Reading a Helical Binder Against a Heavy-Metal-Associated Domain

Picture a small protein surface where one acidic residue stands out, a lone aspartate on a loop beside exposed greasy side chains and strand edges. That is the site we are looking at today, on a heavy-metal-associated domain-containing protein from a Candidatus Fermentithermobacillaceae bacterium. Nobody has measured binding here: the structures and the effects I describe all come out of a structure prediction model.

The target sequence: MKAQTYMLQDLNCPNCAAKLQKAVAGLPGVSEARVSFGTGALNVQFDEAVLDEQKIKDTVRKFNLEILTVLPGRAK

The starting binder, 84 residues: GPPDLQPVEVETLDKMHDAVSRVLPPSQKDLKRILDEGKRRMKKDRKRAVVLGIISELIRKFEKRNPKAARVLRFFHEYIAAQN

Co-folded model of the target and the binder:
């Protein structure tokens, strides 16, 4: 299991945040996905053997969002 | 403040500086100077409580003049606060 925190730019719509959260949570290999609208944080826990991290980034970009930085998350 | 479990990593401070810098226009040179001095202060004392306090000062200085930068600072404030 790997945990990553993505800082998202231009997340200005709470409905968009909810849709992004559902889309990431639906990717095979994701055990947890949470979007914080207030800070623009996406926190993901996923199985590296099942899911390539690039797929998470591709999904974010489909919502016309930019990732400003990536930081280690905390696996639970 | 009380002793923290781990000091804030220099790499986290560098990433914060870079992310805020990316959203600062060249016309806001005074905010850039404030950011640079804030990073210097945080690198001098990386205790979590000290770093969070300095980030809170930066948020207050940025929020009216560059809300996008303030939001980046809030992201890092929450990220650092949650690292236990």
């Amino acid at each position: 299991m790997k945990a990553q925190t993505y800082m998202l730019q231009d997340l200005n719509c709470p409905n968009c945040a909810a849709k992004l959260q559902k889309a990431v949570a639906g990717l095979p290999g994701v055990s947890e996905a949470r979007v914080s609208f207030g800070t623009g944080a996406l926190n993901v826990q996923f199985d590296e053997a099942v899911l390539d991290e690039q797929k998470i980034k591709d999904t974010v970009r489909k919502f016309n969002l930019e990732i400003l930085t990536v930081l280690p998350g905390r696996a639970k | 403040g009380p002793p923290d479990l781990q000091p804030v990593e220099v790499e986290t401070l560098d990433k914060m500086h870079d992310a805020v810098s990316r959203v600062l226009p060249p016309s806001q040179k005074d905010l850039k100077r404030i950011l640079d001095e804030g990073k210097r202060r945080m690198k001098k004392d990386r205790k979590r409580a000290v770093v969070l306090g300095i980030i809170s000062e930066l948020i207050r200085k940025f929020e009216k003049r560059n809300p996008k930068a303030a939001r980046v600072l809030r992201f890092f404030h929450e990220y650092i606060a949650a690292q236990n």

The aspartate is the target's Asp10, and the binder's Lys68 forms a salt bridge with it. Two binder helices do most of the work. On helix 1, Lys15 and Arg22 hydrogen-bond to the target's backbone at Val70 and Leu68. On helix 4, Arg71 does the same at Leu11 and Phe37, while Phe75, Phe76 and Tyr79 cover Thr5, Met7 and Leu71. Each round makes one or more mutations on the running best, which changes only when a variant is predicted to beat it.

We begin with Arg22 to Lys and Val72 to Leu. The effect of this pair on binding, judged against the running best, is a predicted reduction, so the start stays. On helix 1, Lys22 loses the hydrogen bond to the target's Leu68 backbone and its packing there. On helix 4, Leu72 keeps Met7 and adds Leu68. The lost polar contact may outweigh the added greasy one.

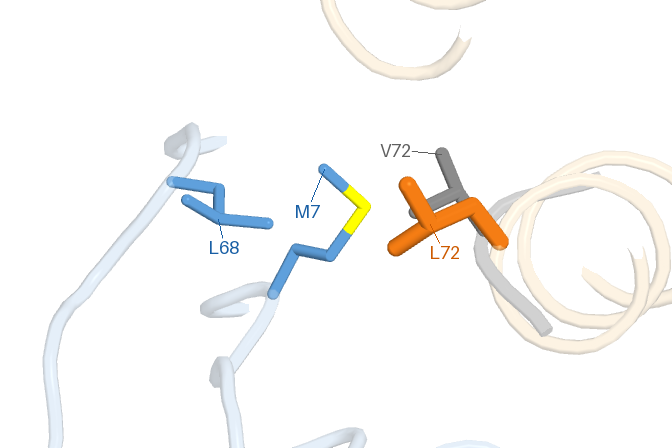
Binder Val72 to Leu near the target's Met7 and Leu68, with the old side chain gray, the new one orange and the target's residues blue. Only one of the repeated predictions is pictured each time, with dashes for its possible hydrogen bonds; the text follows the consensus of the predictions, so the two can differ.

Consider Phe76 to Met together with Glu78 to Tyr, both on helix 4. Relative to the running best, the predicted affinity of this binder for the target is lowered, and the start is kept. Met76 still touches the target's Met7 and Leu71 but loses Thr69, and Tyr78 gives up Glu78's contact with Thr39. A likely reason is that methionine, lacking an aromatic ring, covers this patch less well.

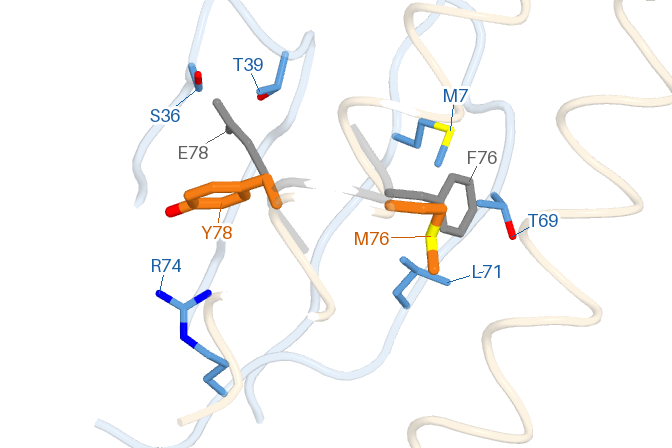
Binder Phe76 to Met and Glu78 to Tyr, with the target's Met7, Ser36, Thr39, Thr69, Leu71 and Arg74.

Now four at once: Arg71 to Glu, Phe75 to Leu, Phe76 to Tyr and Gln83 to Met. Where these are made, this binder's predicted affinity slips by a large margin, and the start survives again. Before, Arg71 hydrogen-bonds to the target's Leu11 and Phe37 backbone, the two phenylalanines cover the greasy patch, and Gln83 grazes Pro72 and Arg74. Afterwards the model can't settle on a placement, so no new contacts can be read. Reversing the charge at 71 is one plausible culprit, but nothing here isolates it.

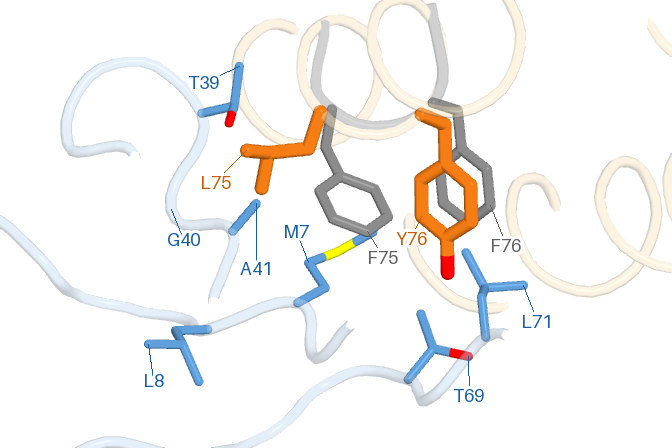
Binder Phe75 to Leu and Phe76 to Tyr, laid onto the earlier design's pose, with the target's Met7, Leu8, Thr39, Gly40, Ala41, Thr69 and Leu71.

The next round carries Arg22 to Leu and Tyr79 to His. With both applied, binding to the target is presumably reduced, and the running best is unchanged. Leu22 only grazes the target's Leu68, without the backbone hydrogen bond. His79 still packs against Leu71 but loses Thr5 and the hydrogen bond to Pro72's backbone. Leucine's side chain cannot hydrogen-bond at all, which probably contributes.

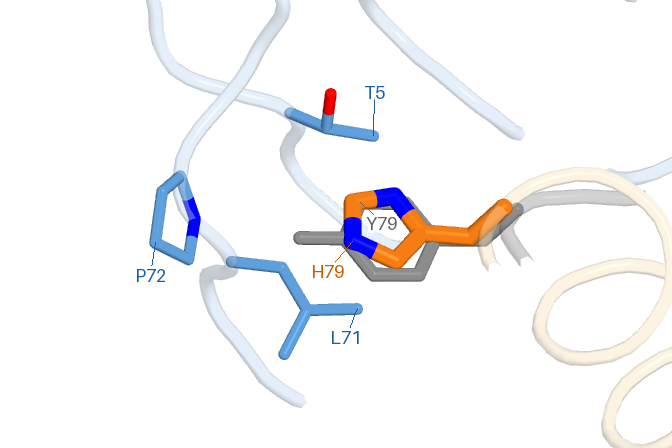
Binder Tyr79 to His, with the target's Thr5, Leu71 and Pro72.

Then come Leu5 to Glu, Ile34 to Met, Lys39 to Tyr and Asp45 to Asn. The predicted effect of this set on binding is neutral, and the start remains the running best. Positions 5 and 45 sit in loops, 34 and 39 on helix 2, and none of them steadily touches the target before or after. That distance probably explains the quiet result.

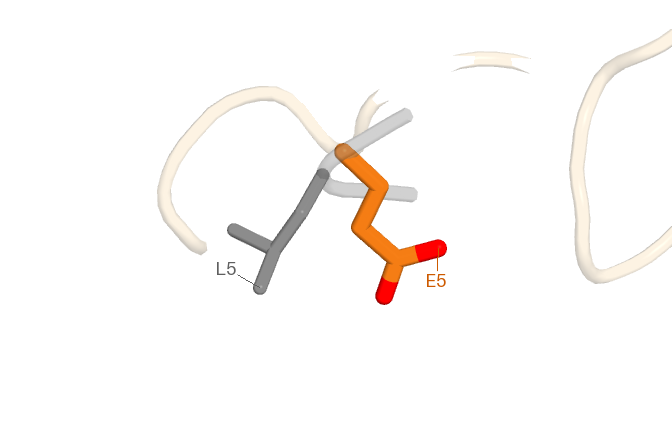
Binder Leu5 to Glu, with no target residue close enough to be drawn.

Back on helix 4, we have Phe75 to Ala and Ala81 to Glu. The effect of this pair on binding, judged against the running best, is a predicted improvement, so both are carried forward. Phe75 packs against the target's Thr5, Tyr6, Met7, Ala41 and Leu71, whereas Ala75 keeps only Met7 and gains Thr39. Glu81 has no steady contact, and Val72 loses its hold on Met7. On paper that is a smaller interface, so the contacts do not explain the gain.

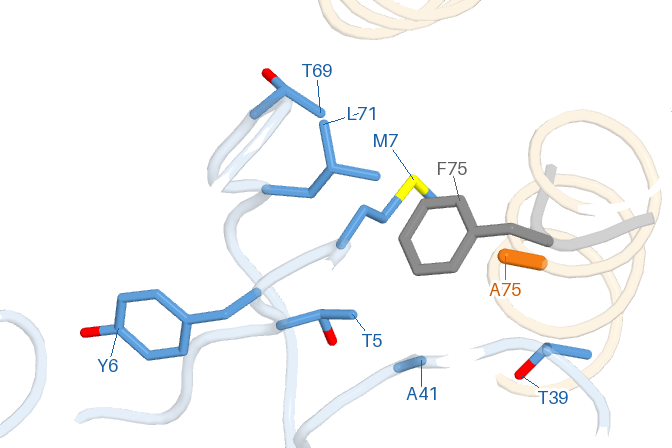
Binder Phe75 to Ala, with the target's Thr5, Tyr6, Met7, Thr39, Ala41, Thr69 and Leu71.

Consider Arg48 to Lys, on helix 3, with Val72 to Leu returning on helix 4. Relative to the running best, the predicted affinity of this binder for the target is raised, and the pair becomes part of the running best. Position 48 touches nothing on the target either way. Val72 only brushes the target's Leu68, while Leu72 packs against it firmly. The larger greasy side chain plausibly helps here, though the pair is not separated.

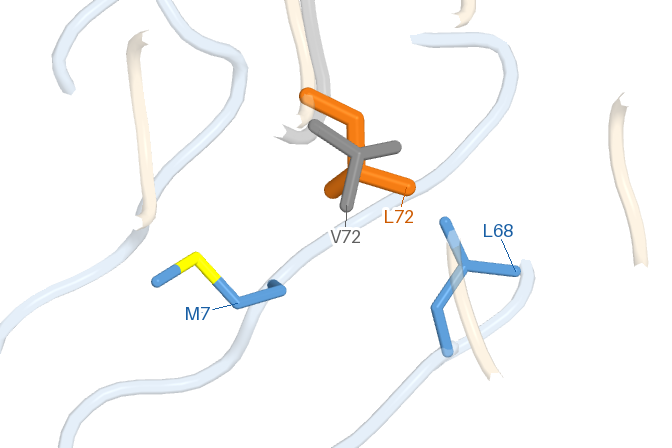
Binder Val72 to Leu, on the design carrying Ala75, with the target's Met7 and Leu68.

Next, Ala19 to Arg and Ala82 to Asp. Where these are made, this binder's predicted affinity slips badly, and the running best holds. Ala19, on helix 1, grazes the target's Leu68; Ala82, on helix 4, packs against Ala75 and Lys76. With the mutations, the model finds no placement it trusts. Both replace a small side chain with a larger, charged one, so crowding is a reasonable suspicion.

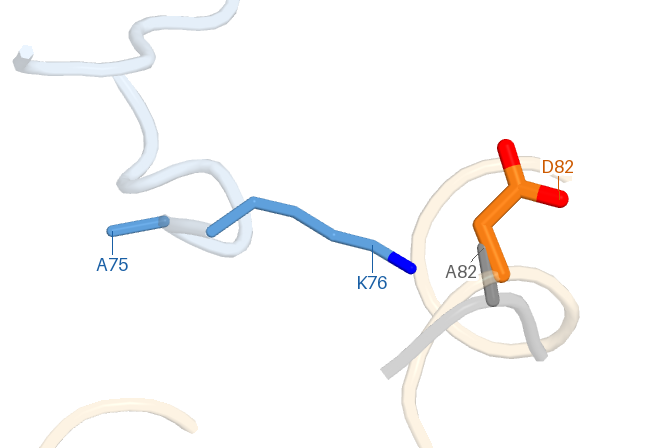
Binder Ala82 to Asp, with the target's Ala75 and Lys76.

This round combines Pro7 to Glu, Arg22 to Lys, Ile34 to Met and Leu72 back to Val. With all four applied, binding to the target is presumably maintained, and the running best is not replaced. Lys22 now keeps both the hydrogen bond to the target's Leu68 backbone and the packing there, and Val72 still packs against Leu68. Positions 7 and 34 are out of reach. The preserved contacts fit the preserved prediction.

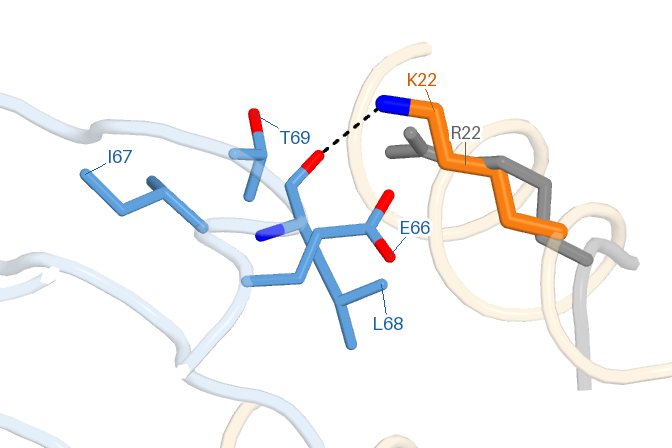
Binder Arg22 to Lys, with the target's Glu66, Ile67, Leu68 and Thr69.

Now Arg60 to Lys, on helix 3, and Glu78 to Tyr, on helix 4. The predicted effect of this pair on binding is neutral, and the running best stays. Position 60 is away from the target. Glu78 grazes the target's Thr39 and Lys76; Tyr78 packs against both and adds a backbone-to-backbone hydrogen bond with Lys76. Arg22 also gains a salt bridge with Glu66. These extra contacts bring no predicted gain, and the structure does not say why.

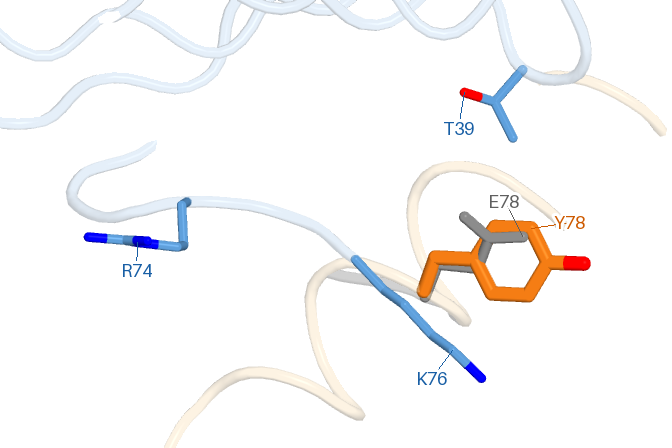
Binder Glu78 to Tyr, with the target's Thr39, Arg74 and Lys76.

The same tyrosine returns in Glu9 to Asp, Arg22 to Lys, Asp45 to Asn and Glu78 to Tyr. The effect of this set on binding, judged against the running best, is a predicted improvement, and all four are carried forward. Positions 9 and 45, both in loops, touch nothing. Lys22 keeps Arg22's contacts, Tyr78 makes the same contacts as a round ago, and Leu72 adds the target's Met7, as it also did then. So the contacts do not show what tips the balance, and the credit belongs to the set.

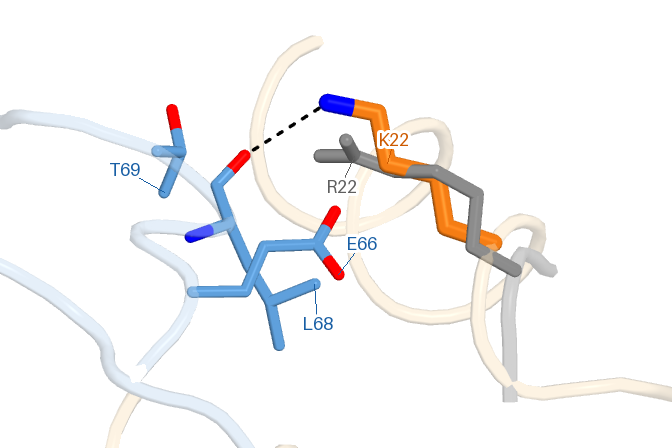
Binder Arg22 to Lys, in the set with Tyr78, with the target's Glu66, Leu68 and Thr69.

Consider Lys61 to Glu, Arg71 to Lys, Leu72 to Ile and Ala82 to Glu. Relative to the running best, the predicted affinity of this binder for the target is greatly lowered, and the running best stands. Arg71 hydrogen-bonds to the target's Leu11 and Phe37 backbone and to Asn12, and packs on Thr39; Lys71 merely grazes Leu11 and Asn12. Ile72 loses Met7, Glu82 trades its packing for a hydrogen bond from its backbone to Arg74, and Lys22 lets go of Leu68. Lysine has fewer hydrogen-bonding groups than arginine, which may be part of the loss. Position 61 has no contact.

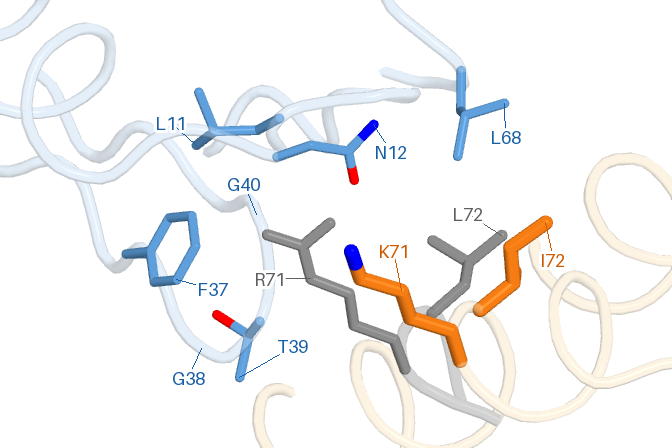
Binder Arg71 to Lys and Leu72 to Ile, with the target's Leu11, Asn12, Phe37, Gly38, Thr39, Gly40 and Leu68.

Another foursome: Lys15 to Met, Lys68 to Ala, Leu72 to Ile and Glu81 to Met. Where these are made, this binder's predicted affinity slips by a large margin, and nothing is carried forward. Met15 still packs on the target's Leu71 but loses the hydrogen bond to Val70's backbone. Ala68 abandons Asp10, Met81 gives up a salt bridge with Lys76, and Ile72 again loses Met7. Removing three charged side chains, each with a polar partner, is the likeliest reason, with no way to rank them.

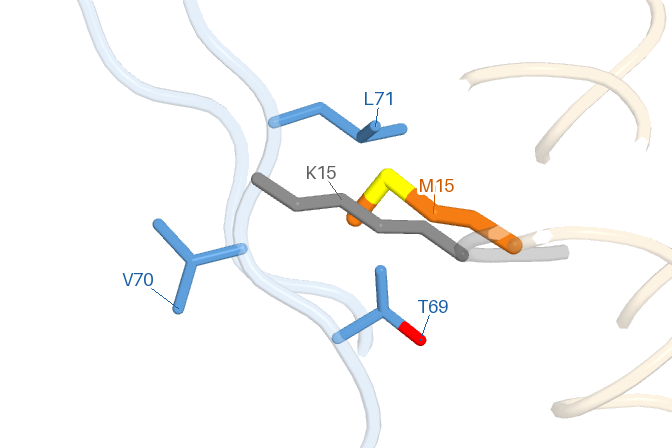
Binder Lys15 to Met, with the target's Thr69, Val70 and Leu71.

Next, Asp4 to Gly and the binder's own Arg74 to Thr. With both applied, binding to the target is presumably maintained, and the running best is unchanged. Position 4, in a loop, touches nothing. On helix 4, Arg74 only grazes the target's Thr39, while Thr74 packs against it. Since arginine was contributing little contact, little seems to be lost.

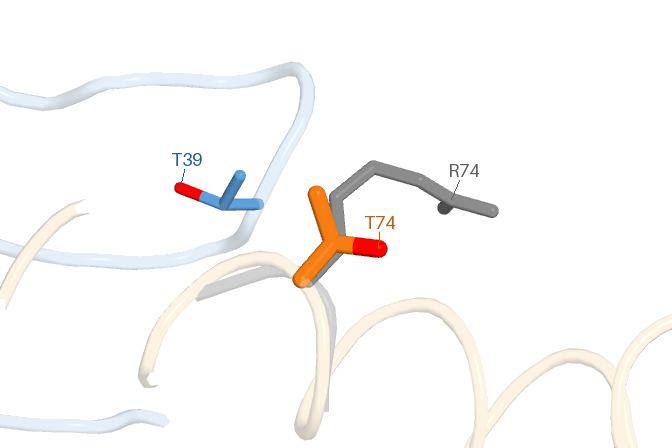
Binder Arg74 to Thr, with the target's Thr39.

We revisit Phe76 to Met, this time with Gln83 to Tyr. The predicted effect of this pair on binding is negative, and the running best is kept. Met76 again drops the target's Thr69 while holding Met7 and Leu71. Tyr83, in the closing loop, loses Gln83's hydrogen bond to Arg74's backbone. Several neighbouring contacts go too, including Tyr79's packing on Pro72. The lost aromatic ring at 76 is again a fair suspect.

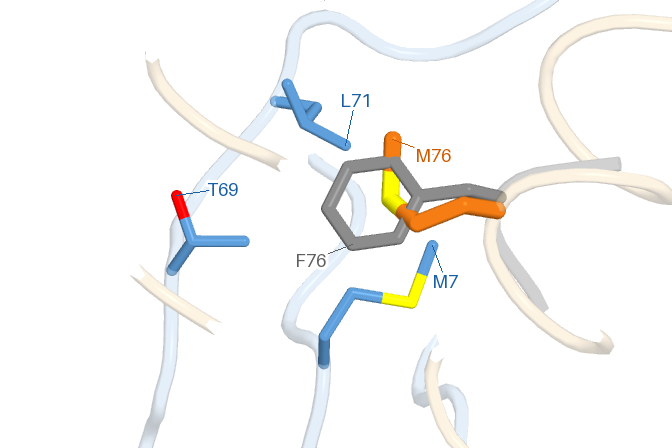
Binder Phe76 to Met, in the round with Tyr83, with the target's Met7, Thr69 and Leu71.

Two helix 3 mutations follow, Ile55 to Leu and Arg60 to Lys. The effect of this pair on binding, judged against the running best, is predicted to be neutral, so the running best stays. Neither position contacts the target in either form, and both swaps keep the general character of the side chain.

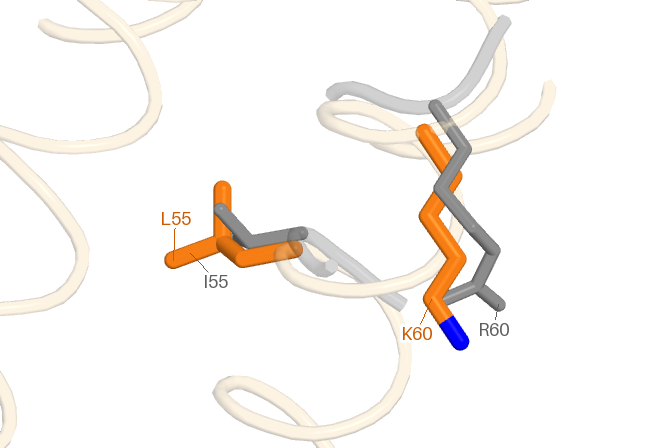
Binder Ile55 to Leu and Arg60 to Lys, with no target residue close enough to be drawn.

Consider Lys22 to Phe and Gln83 to Asp. Relative to the running best, the predicted affinity of this binder for the target is lowered, and the running best is retained. Phe22 still packs on the target's Leu68 but cannot make the side-chain hydrogen bond to its backbone. Asp83 swaps Gln83's hydrogen bond for a salt bridge with the target's Arg74. Leu72 also loses Met7. The new salt bridge evidently does not make up for the rest.

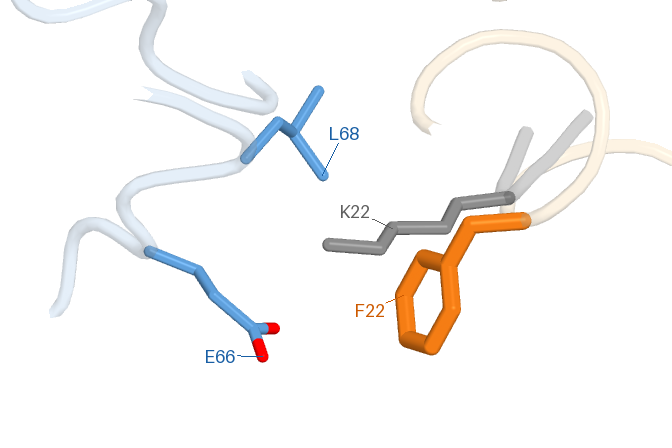
Binder Lys22 to Phe, with the target's Glu66 and Leu68.

So the overall best is the design that took on Asp9, Lys22, Asn45 and Tyr78, on top of Lys48, Leu72, Ala75 and Glu81. It is predicted to bind far better than the start.

The final sequence: GPPDLQPVDVETLDKMHDAVSKVLPPSQKDLKRILDEGKRRMKKNRKKAVVLGIISELIRKFEKRNPKAARLLRAFHYYIEAQN

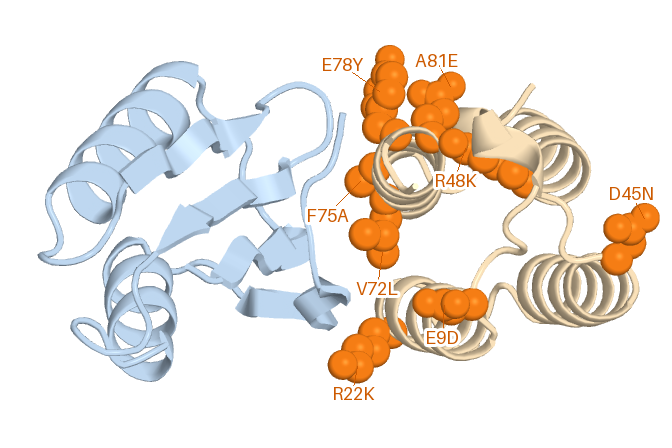
The whole final complex, target pale blue and binder pale orange, with the side chains that differ from the start as orange spheres.

What does this target want from a binder? The predictions favor hydrogen-bonding, positively charged side chains where helix 1 and helix 4 meet its backbone. Position 22 does best with lysine or arginine; leucine and phenylalanine appear only in losing pairs. Arg71 looks hard to replace, since glutamate and lysine both sit in heavily losing sets. Lys15, and Lys68 facing Asp10, are worth keeping, though they were only tested together.

For the greasy patch around Met7, Leu68 and Leu71, the predictions favor phenylalanine at 76, tyrosine at 79, and leucine or valine at 72. Isoleucine at 72 appears only in large losses, always in company. Alanine at 75 and glutamate at 81 arrived together in a gain, so neither can claim it. Tyrosine at 78 has lost, held level and won, depending on its partners.

Keep 19 and 82 small, and keep glutamine at 83, where methionine, tyrosine and aspartate all came with losses. Positions that never touch the target, such as 5, 34, 39, 55 and 60, look tolerant. And count contacts with caution: one predicted gain here came with fewer of them.